Our target is a cyclase family protein from a Hydrogenedentes bacterium.

Target sequence: MFAIDLSRYDLVDLSMPVVPNQLTEGRPFEVKEGRLGDGTLKYDIVNTHTHVGTHIESPVHFYFRGNTCTDYPLDHFMGRAALVTTAIPESAQRVTLDHIRPQLEPKRGQFEILYVRNDTARRPLFIDLDCVRYFAEFNLKLFIFEHTINFGDTSLEAGRIFHDLLLSRDTLLVEFPQNGAALTKPDFYVFAVPLRIQGIDSSGCRLFAVVER

Starting binder sequence: SMKEEAEKIVEFVEEEDMIDRLANLAHGIVMDAVNEGEGEEAKAAIDYFEDRYPDNEELQEKLKELRKEL

Computed backbone of the complex, before any changes:
Amino acid sequence: MFAIDLSRYDLVDLSMPVVPNQLTEGRPFEVKEGRLGDGTLKYDIVNTHTHVGTHIESPVHFYFRGNTCTDYPLDHFMGRAALVTTAIPESAQRVTLDHIRPQLEPKRGQFEILYVRNDTARRPLFIDLDCVRYFAEFNLKLFIFEHTINFGDTSLEAGRIFHDLLLSRDTLLVEFPQNGAALTKPDFYVFAVPLRIQGIDSSGCRLFAVVER
Amino acid sequence: SMKEEAEKIVEFVEEEDMIDRLANLAHGIVMDAVNEGEGEEAKAAIDYFEDRYPDNEELQEKLKELRKEL
Repeated sequence: MFAIDLSRYDLVDLSMPVVPNQLTEGRPFEVKEGRLGDGTLKYDIVNTHTHVGTHIESPVHFYFRGNTCTDYPLDHFMGRAALVTTAIPESAQRVTLDHIRPQLEPKRGQFEILYVRNDTARRPLFIDLDCVRYFAEFNLKLFIFEHTINFGDTSLEAGRIFHDLLLSRDTLLVEFPQNGAALTKPDFYVFAVPLRIQGIDSSGCRLFAVVER
Repeated sequence: SMKEEAEKIVEFVEEEDMIDRLANLAHGIVMDAVNEGEGEEAKAAIDYFEDRYPDNEELQEKLKELRKEL
């Protein structure tokens, strides 16, 4: 029988909390408290956004008639993950392929998910598009990145290229993770399962890692 | 305009050596216009891409398919 041995593994919650009736990174999750006919407490979601909190973006977000989250099997939303660290000298302007390649090349074939963490005080931290092209070579299931990171620059054009390099290979994007500092190991297992909502571009997920103690 | 977006993306891919992505990016730009009901903007973007890279076979094939969406 499968079991996660919690004496050997920590569960690290990487999800941003969503507080009802407040904006989370500028996006709503509005609820209305009410009662069922028998007096049982319930809440209605009356206004929200597909990109509220920690969420998964699918190809349809970027491509006409692209795949939605529900077009992928469940095992696309879990797997072996590698941590990408970004500690660079203060004199360096951006994260380059020289910083990235040594971390991942020795692990080729050993991961299908990346978590890219901002280890700097920079907001934003810039990572070269050559790095994104390199990430795409691994045919990832999921690409998880902290929202303080920009790939290339802040232009719409850089954003289009970033999305194209990854989503065109069925690498789904997991945005707005939190608590990345708690990832104390370079390798772990990740779950990021979306709600089963058909025909939309994105869904919230509970993102968490299973990390060896 | 969609033509202006097409011009910006072409300039960017040339500067960043990302021309291999151009067919996909053109698809995205043109379909944004189609989805907004802006057929003339979509046509203008297609015309620009066709003229700018007449020898790019992948792009030209994609643009022919995109004209069918107008």

However plausible they look, all the structures and binding effects here are computed, not measured.

## Design 1

Honestly, F12Y+L25Q looks like a big step backward in predicted binding from the reference, our best design so far, which for now is the starting sequence. In that binder, F12 on helix 1 rests against target L129, E157, A158 and I161, and L25 on helix 2 against R160, I161 and D164. The variant has no reliable pose. Putting polar glutamine against I161 may be costly, but we cannot separate the changes.

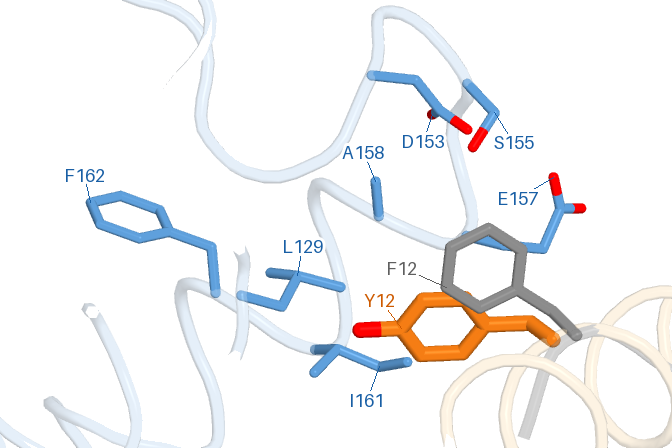
F12Y laid onto the earlier pose near target L129, E157 and I161, with the old side chain gray, the new one orange and target residues blue. In every panel, a dashed line is a polar contact in that particular model; some don't hold up in repeat predictions, and the text doesn't count them.

## Design 2

When E5M+D32S is introduced into the reference, predicted binding is greatly weakened. Binder E5 and D32 reach from different helices to form salt bridges with target R160. Neither replacement is charged, and no convincing complex emerges, suggesting that this arginine needs an acidic partner.

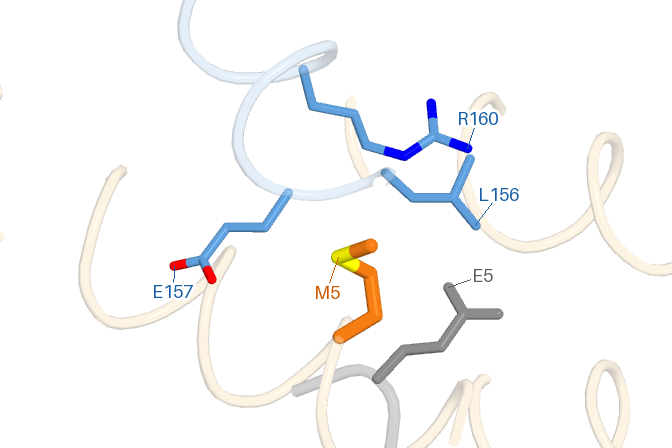
E5M beside target L156, E157 and R160.

## Design 3

In silico, M18F+D20A should lower affinity sharply. At the start of helix 2, binder M18 lies against target L129, R133 and I161, while D20 pairs with R133. Losing that salt bridge is a plausible cause, though with the variant's placement uncertain, we cannot inspect either new residue's contacts.

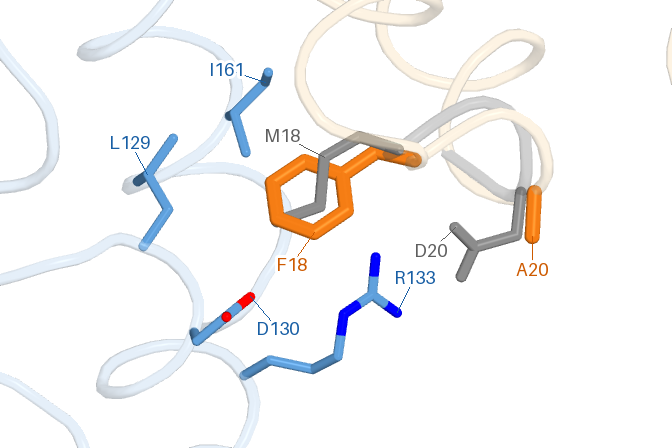
M18F+D20A laid onto the earlier pose near target L129, R133 and I161.

## Design 4

Given M31A+V34L, predicted binding rises, and this becomes the reference. On helix 2, M31 touches target F64, whereas the smaller A31 meets both Y63 and F64. Leucine at 34 reaches F64, which valine does not steadily do.

Elsewhere, binder H27 gains contact with Y63 and a hydrogen bond to the F64 backbone, and E69 on helix 4 also meets F64. Together, the changes seem to let this aromatic target loop nestle closer.

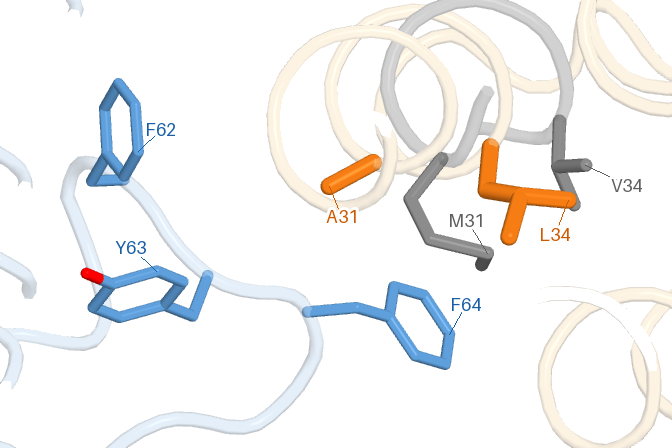
M31A+V34L beside target F62, Y63 and F64.

## Design 5

Relative to the reference, K8R+R21K is predicted to bind far worse. Binder K8 leans on target E157, while R21 forms a salt bridge with D164, touches L165 and donates a hydrogen bond to S168. Both changes preserve charge, yet no dependable pose remains. Perhaps lysine cannot serve all the partners that arginine's broad tip does, although K8R may contribute.

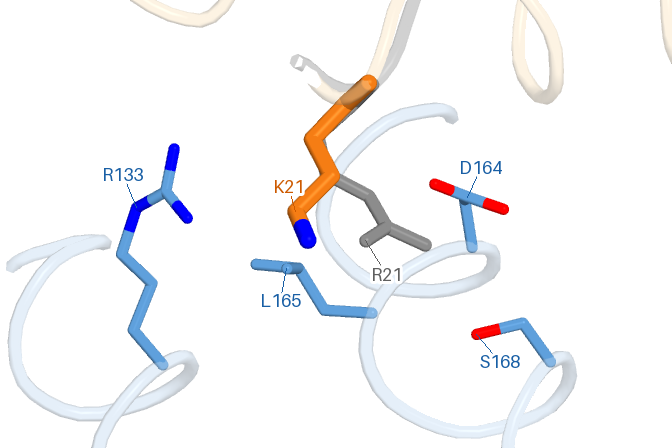
R21K laid onto the earlier pose near target D164, L165 and S168.

## Design 6

For predicted binding, E16N+M18F is beneficial, so we carry both changes forward. Binder position 16 has no lasting target contact either way, and F18 keeps methionine's neighbors, target L129, R133 and I161. The ring may fill that space better, or shedding a negative charge may help; the contacts do not say. Since F18 is tolerated here, suspicion in design 3 shifts toward D20A.

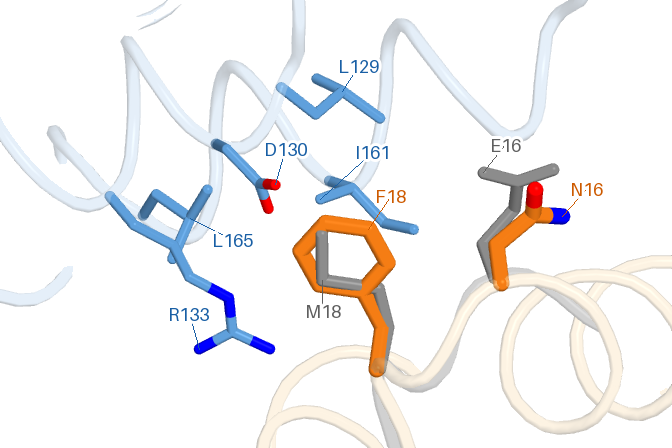
M18F+E16N near target L129, R133 and I161.

## Design 7

The N24S+L34W mutant looks like a step backward in the prediction. Binder S24 keeps asparagine's hydrogen bond to target D164 but loses its close packing there. W34 touches F64 as leucine does, and binder H27 now touches that ring too. Serine may be too small or tryptophan too bulky.

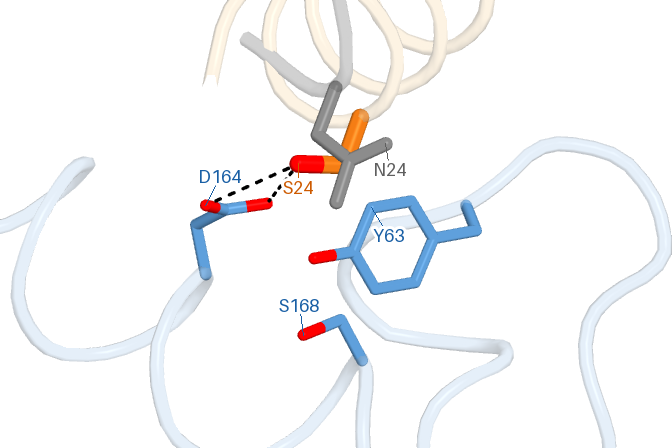
N24S beside target Y63, D164 and S168.

## Design 8

With F12L+F18L in the reference, modelled binding is much weakened. Binder L12 retains target E157, A158 and I161 but misses L129. L18 loses L129 and I161, lying instead against R133 and L165.

Binder K8 gains a salt bridge to target D153, but E5 leaves R160 for the like-charged E157, and N24 loses its hydrogen bond to D164. The smaller side chains apparently let the interface slip.

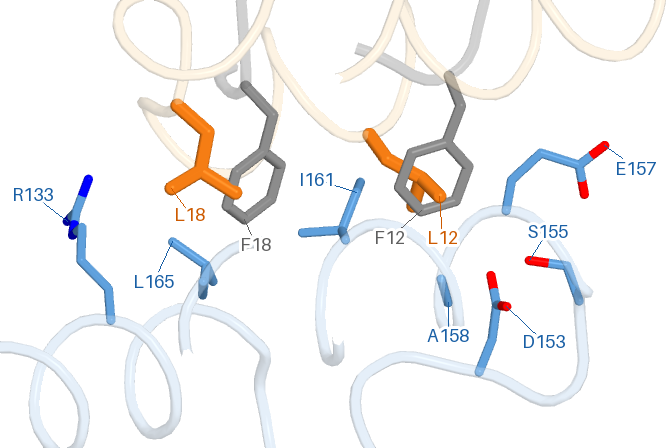
F12L+F18L near target R133, E157, I161 and L165.

## Design 9

In silico, F12L+E69M should reduce affinity substantially. Binder L12 again misses target L129, and E5 again trades R160 for an unfavorable approach to E157. M69 still touches F64 but cannot keep glutamate's salt bridge to R65. That confounds the result, yet the repeated shift suggests that position 12 needs a ring to seat helix 1.

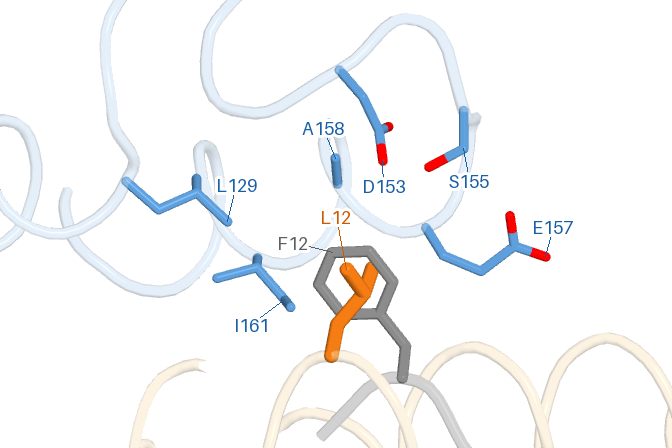
F12L beside target L129, E157, A158 and I161.

## Design 10

Expected binding, given N24E+L70D, drops steeply, and the pose becomes uncertain. Binder L70, the last residue, has no steady target contact, but N24 hydrogen-bonds to target D164. Glutamate there would set one acid against another, the likelier explanation.

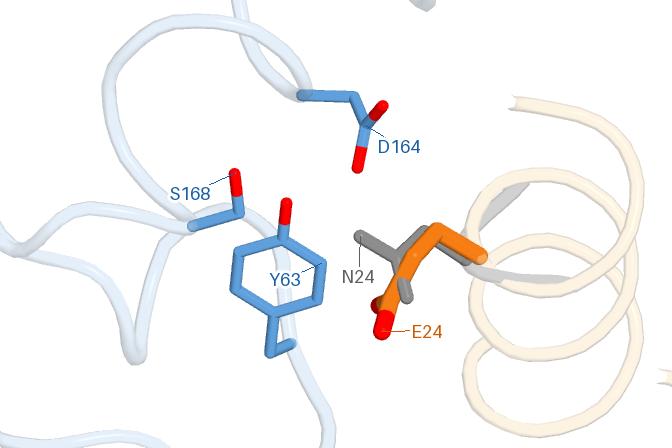
N24E near target Y63, D164 and S168.

## Design 11

Compared with the reference, I9L+F12Y is predicted to bind better, and it takes over. Binder I9 lies against target E157 and R160, whereas L9 only grazes E157, and K8 loses its contact there. Y12 gives up L129 but keeps E157, A158 and I161, and now meets D153 with a hydrogen bond.

Tyrosine plausibly suits a site that is nonpolar with an acidic rim, though I9L may share the credit. This also points toward L25Q as the trouble in design 1.

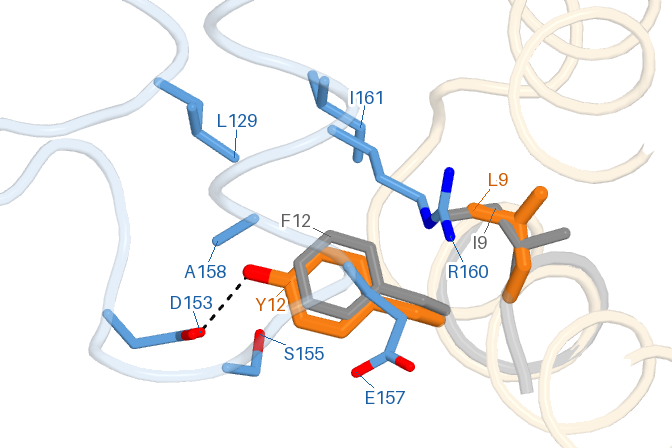
F12Y+I9L near target D153, E157, R160 and I161.

## Design 12

For predicted binding, D17G+F18Y is inconsequential, and the reference stays. Binder loop residue 17 hydrogen-bonds to target R133 through its backbone, so glycine can do the same. Y18 keeps L129, R133 and I161 and adds a hydrogen bond to the D130 backbone, which may only repay the cost of taking its hydroxyl out of water.

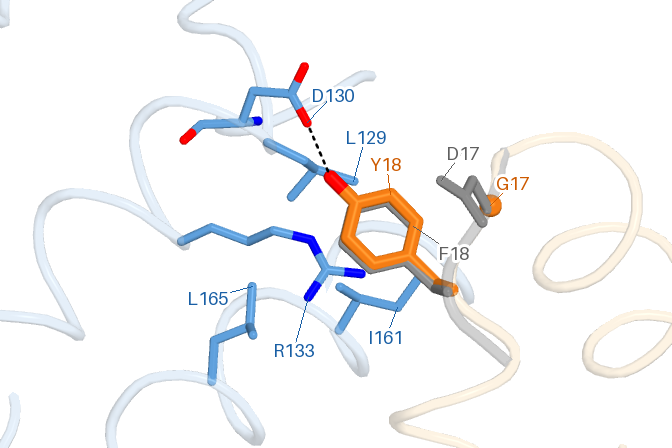
F18Y+D17G near target L129, D130, R133 and I161.

## Design 13

Honestly, M2L+N24Q looks like a major setback in the model. Binder position 2 stays off the interface. The longer Q24 touches target Y63 and D164 but loses asparagine's hydrogen bond. Although binder N35 picks up F64, H27 and A31 lose Y63, and H27 loses its bond to the F64 backbone. The extra length seems to unsettle the fit against the aromatic loop.

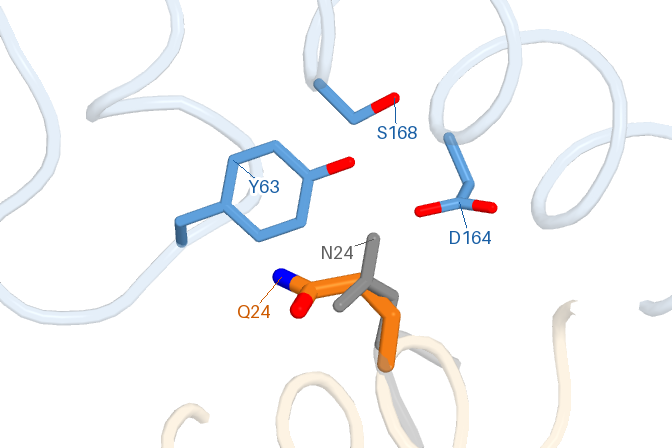
N24Q beside target Y63, D164 and S168.

## Design 14

When L9F+L25A enters the reference, computed binding is severely weakened. Binder F9 gains target R160 and I161, but A25 only brushes F62 and D164, abandoning leucine's hold on R160 and I161. Binder Y12 shifts from I161 to L129, and H27 loses its hydrogen bond. Alanine probably leaves a central gap that the new ring cannot make up for, and that ring may itself crowd Y12.

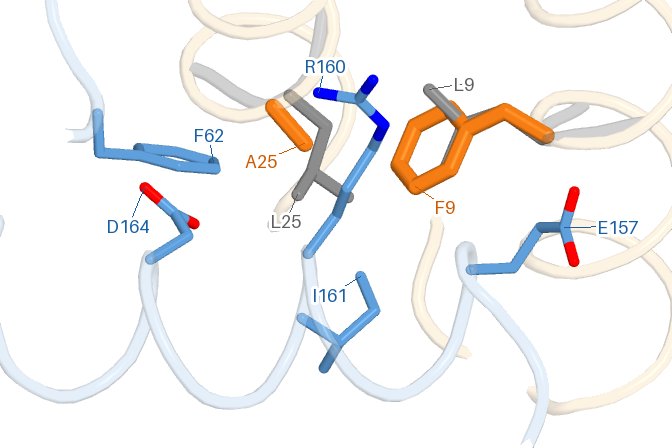
L25A+L9F near target F62, R160, I161 and D164.

## Design 15

In silico, E5D+H27M should lower affinity. Binder D5 keeps the charge but seems too short for glutamate's salt bridge to target R160. M27 loses histidine's contact with Y63 and its hydrogen bond to the F64 backbone, and A31 loses Y63 too. Either change could account for the decline.

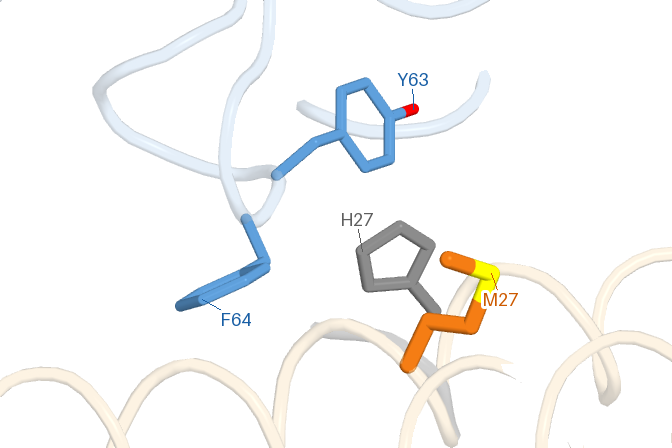
H27M near target Y63 and F64.

## Design 16

Given Y12F+R21E, predicted binding falls a long way. Binder F12 regains target L129 but forfeits D153. E21 still touches L165, yet loses D164 and S168 and pairs with R133, which binder D20 gives up. Since earlier references carry F12, the charge reversal beside acidic D164 is the stronger suspect.

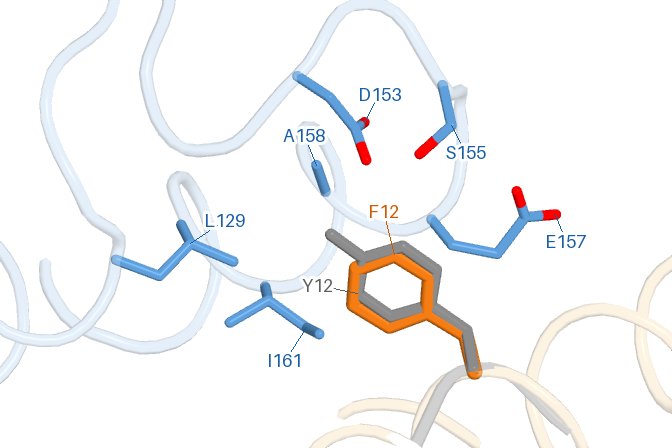
Y12F beside target L129, D153, E157 and I161.

## Design 17

Against the reference, D20Y+A31Y is expected to bind much worse. Binder D20's salt bridge to target R133 disappears, as do A31's contacts with Y63 and F64, and neither tyrosine finds a steady partner. Binder L34 also loses F64, and E69 loses R65. A bulky residue at 31 may push the loop away, compounding the lost charge pair.

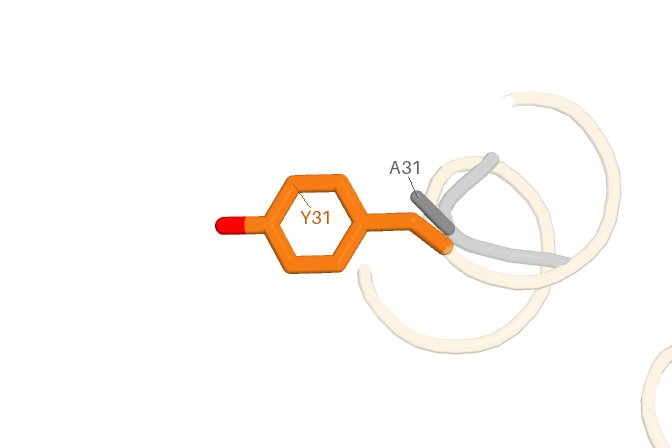
A31Y, with the old binder laid onto the new pose and no target residue close enough to draw.

## The best design and what the target wants

The best overall is design 11, which carries I9L+F12Y+E16N+M18F+M31A+V34L and is predicted to bind far better than the start, with a confidently modelled interface.

Final binder sequence: SMKEEAEKLVEYVEENDFIDRLANLAHGIVADALNEGEGEEAKAAIDYFEDRYPDNEELQEKLKELRKEL

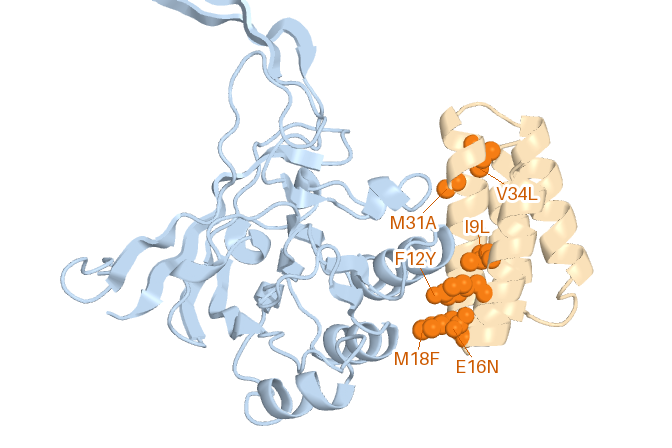
The whole final complex, with the target pale blue, the binder pale orange and side chains that differ from the start as orange spheres.

Because the changes come in pairs, single-position preferences remain inferences. The predictions favor a nonpolar core around target I161: binder L25, an aromatic ring at 18, and another at 12, preferably tyrosine to reach D153.

Around that core, they favor matched charges and hydrogen bonds: binder E5 and D32 for target R160, D20 for R133, E69 for R65, and R21 and N24 for D164. At the target's Y63 and F64 loop, they favor binder H27, a small residue at 31 and leucine at 34.

They argue against shrinking the core side chains, putting acids at binder 21 or 24, removing salt bridges, or adding bulk at 31. Even conservative changes such as R21K, N24Q and E5D appear in designs predicted to bind worse, so reach and shape seem to matter alongside charge.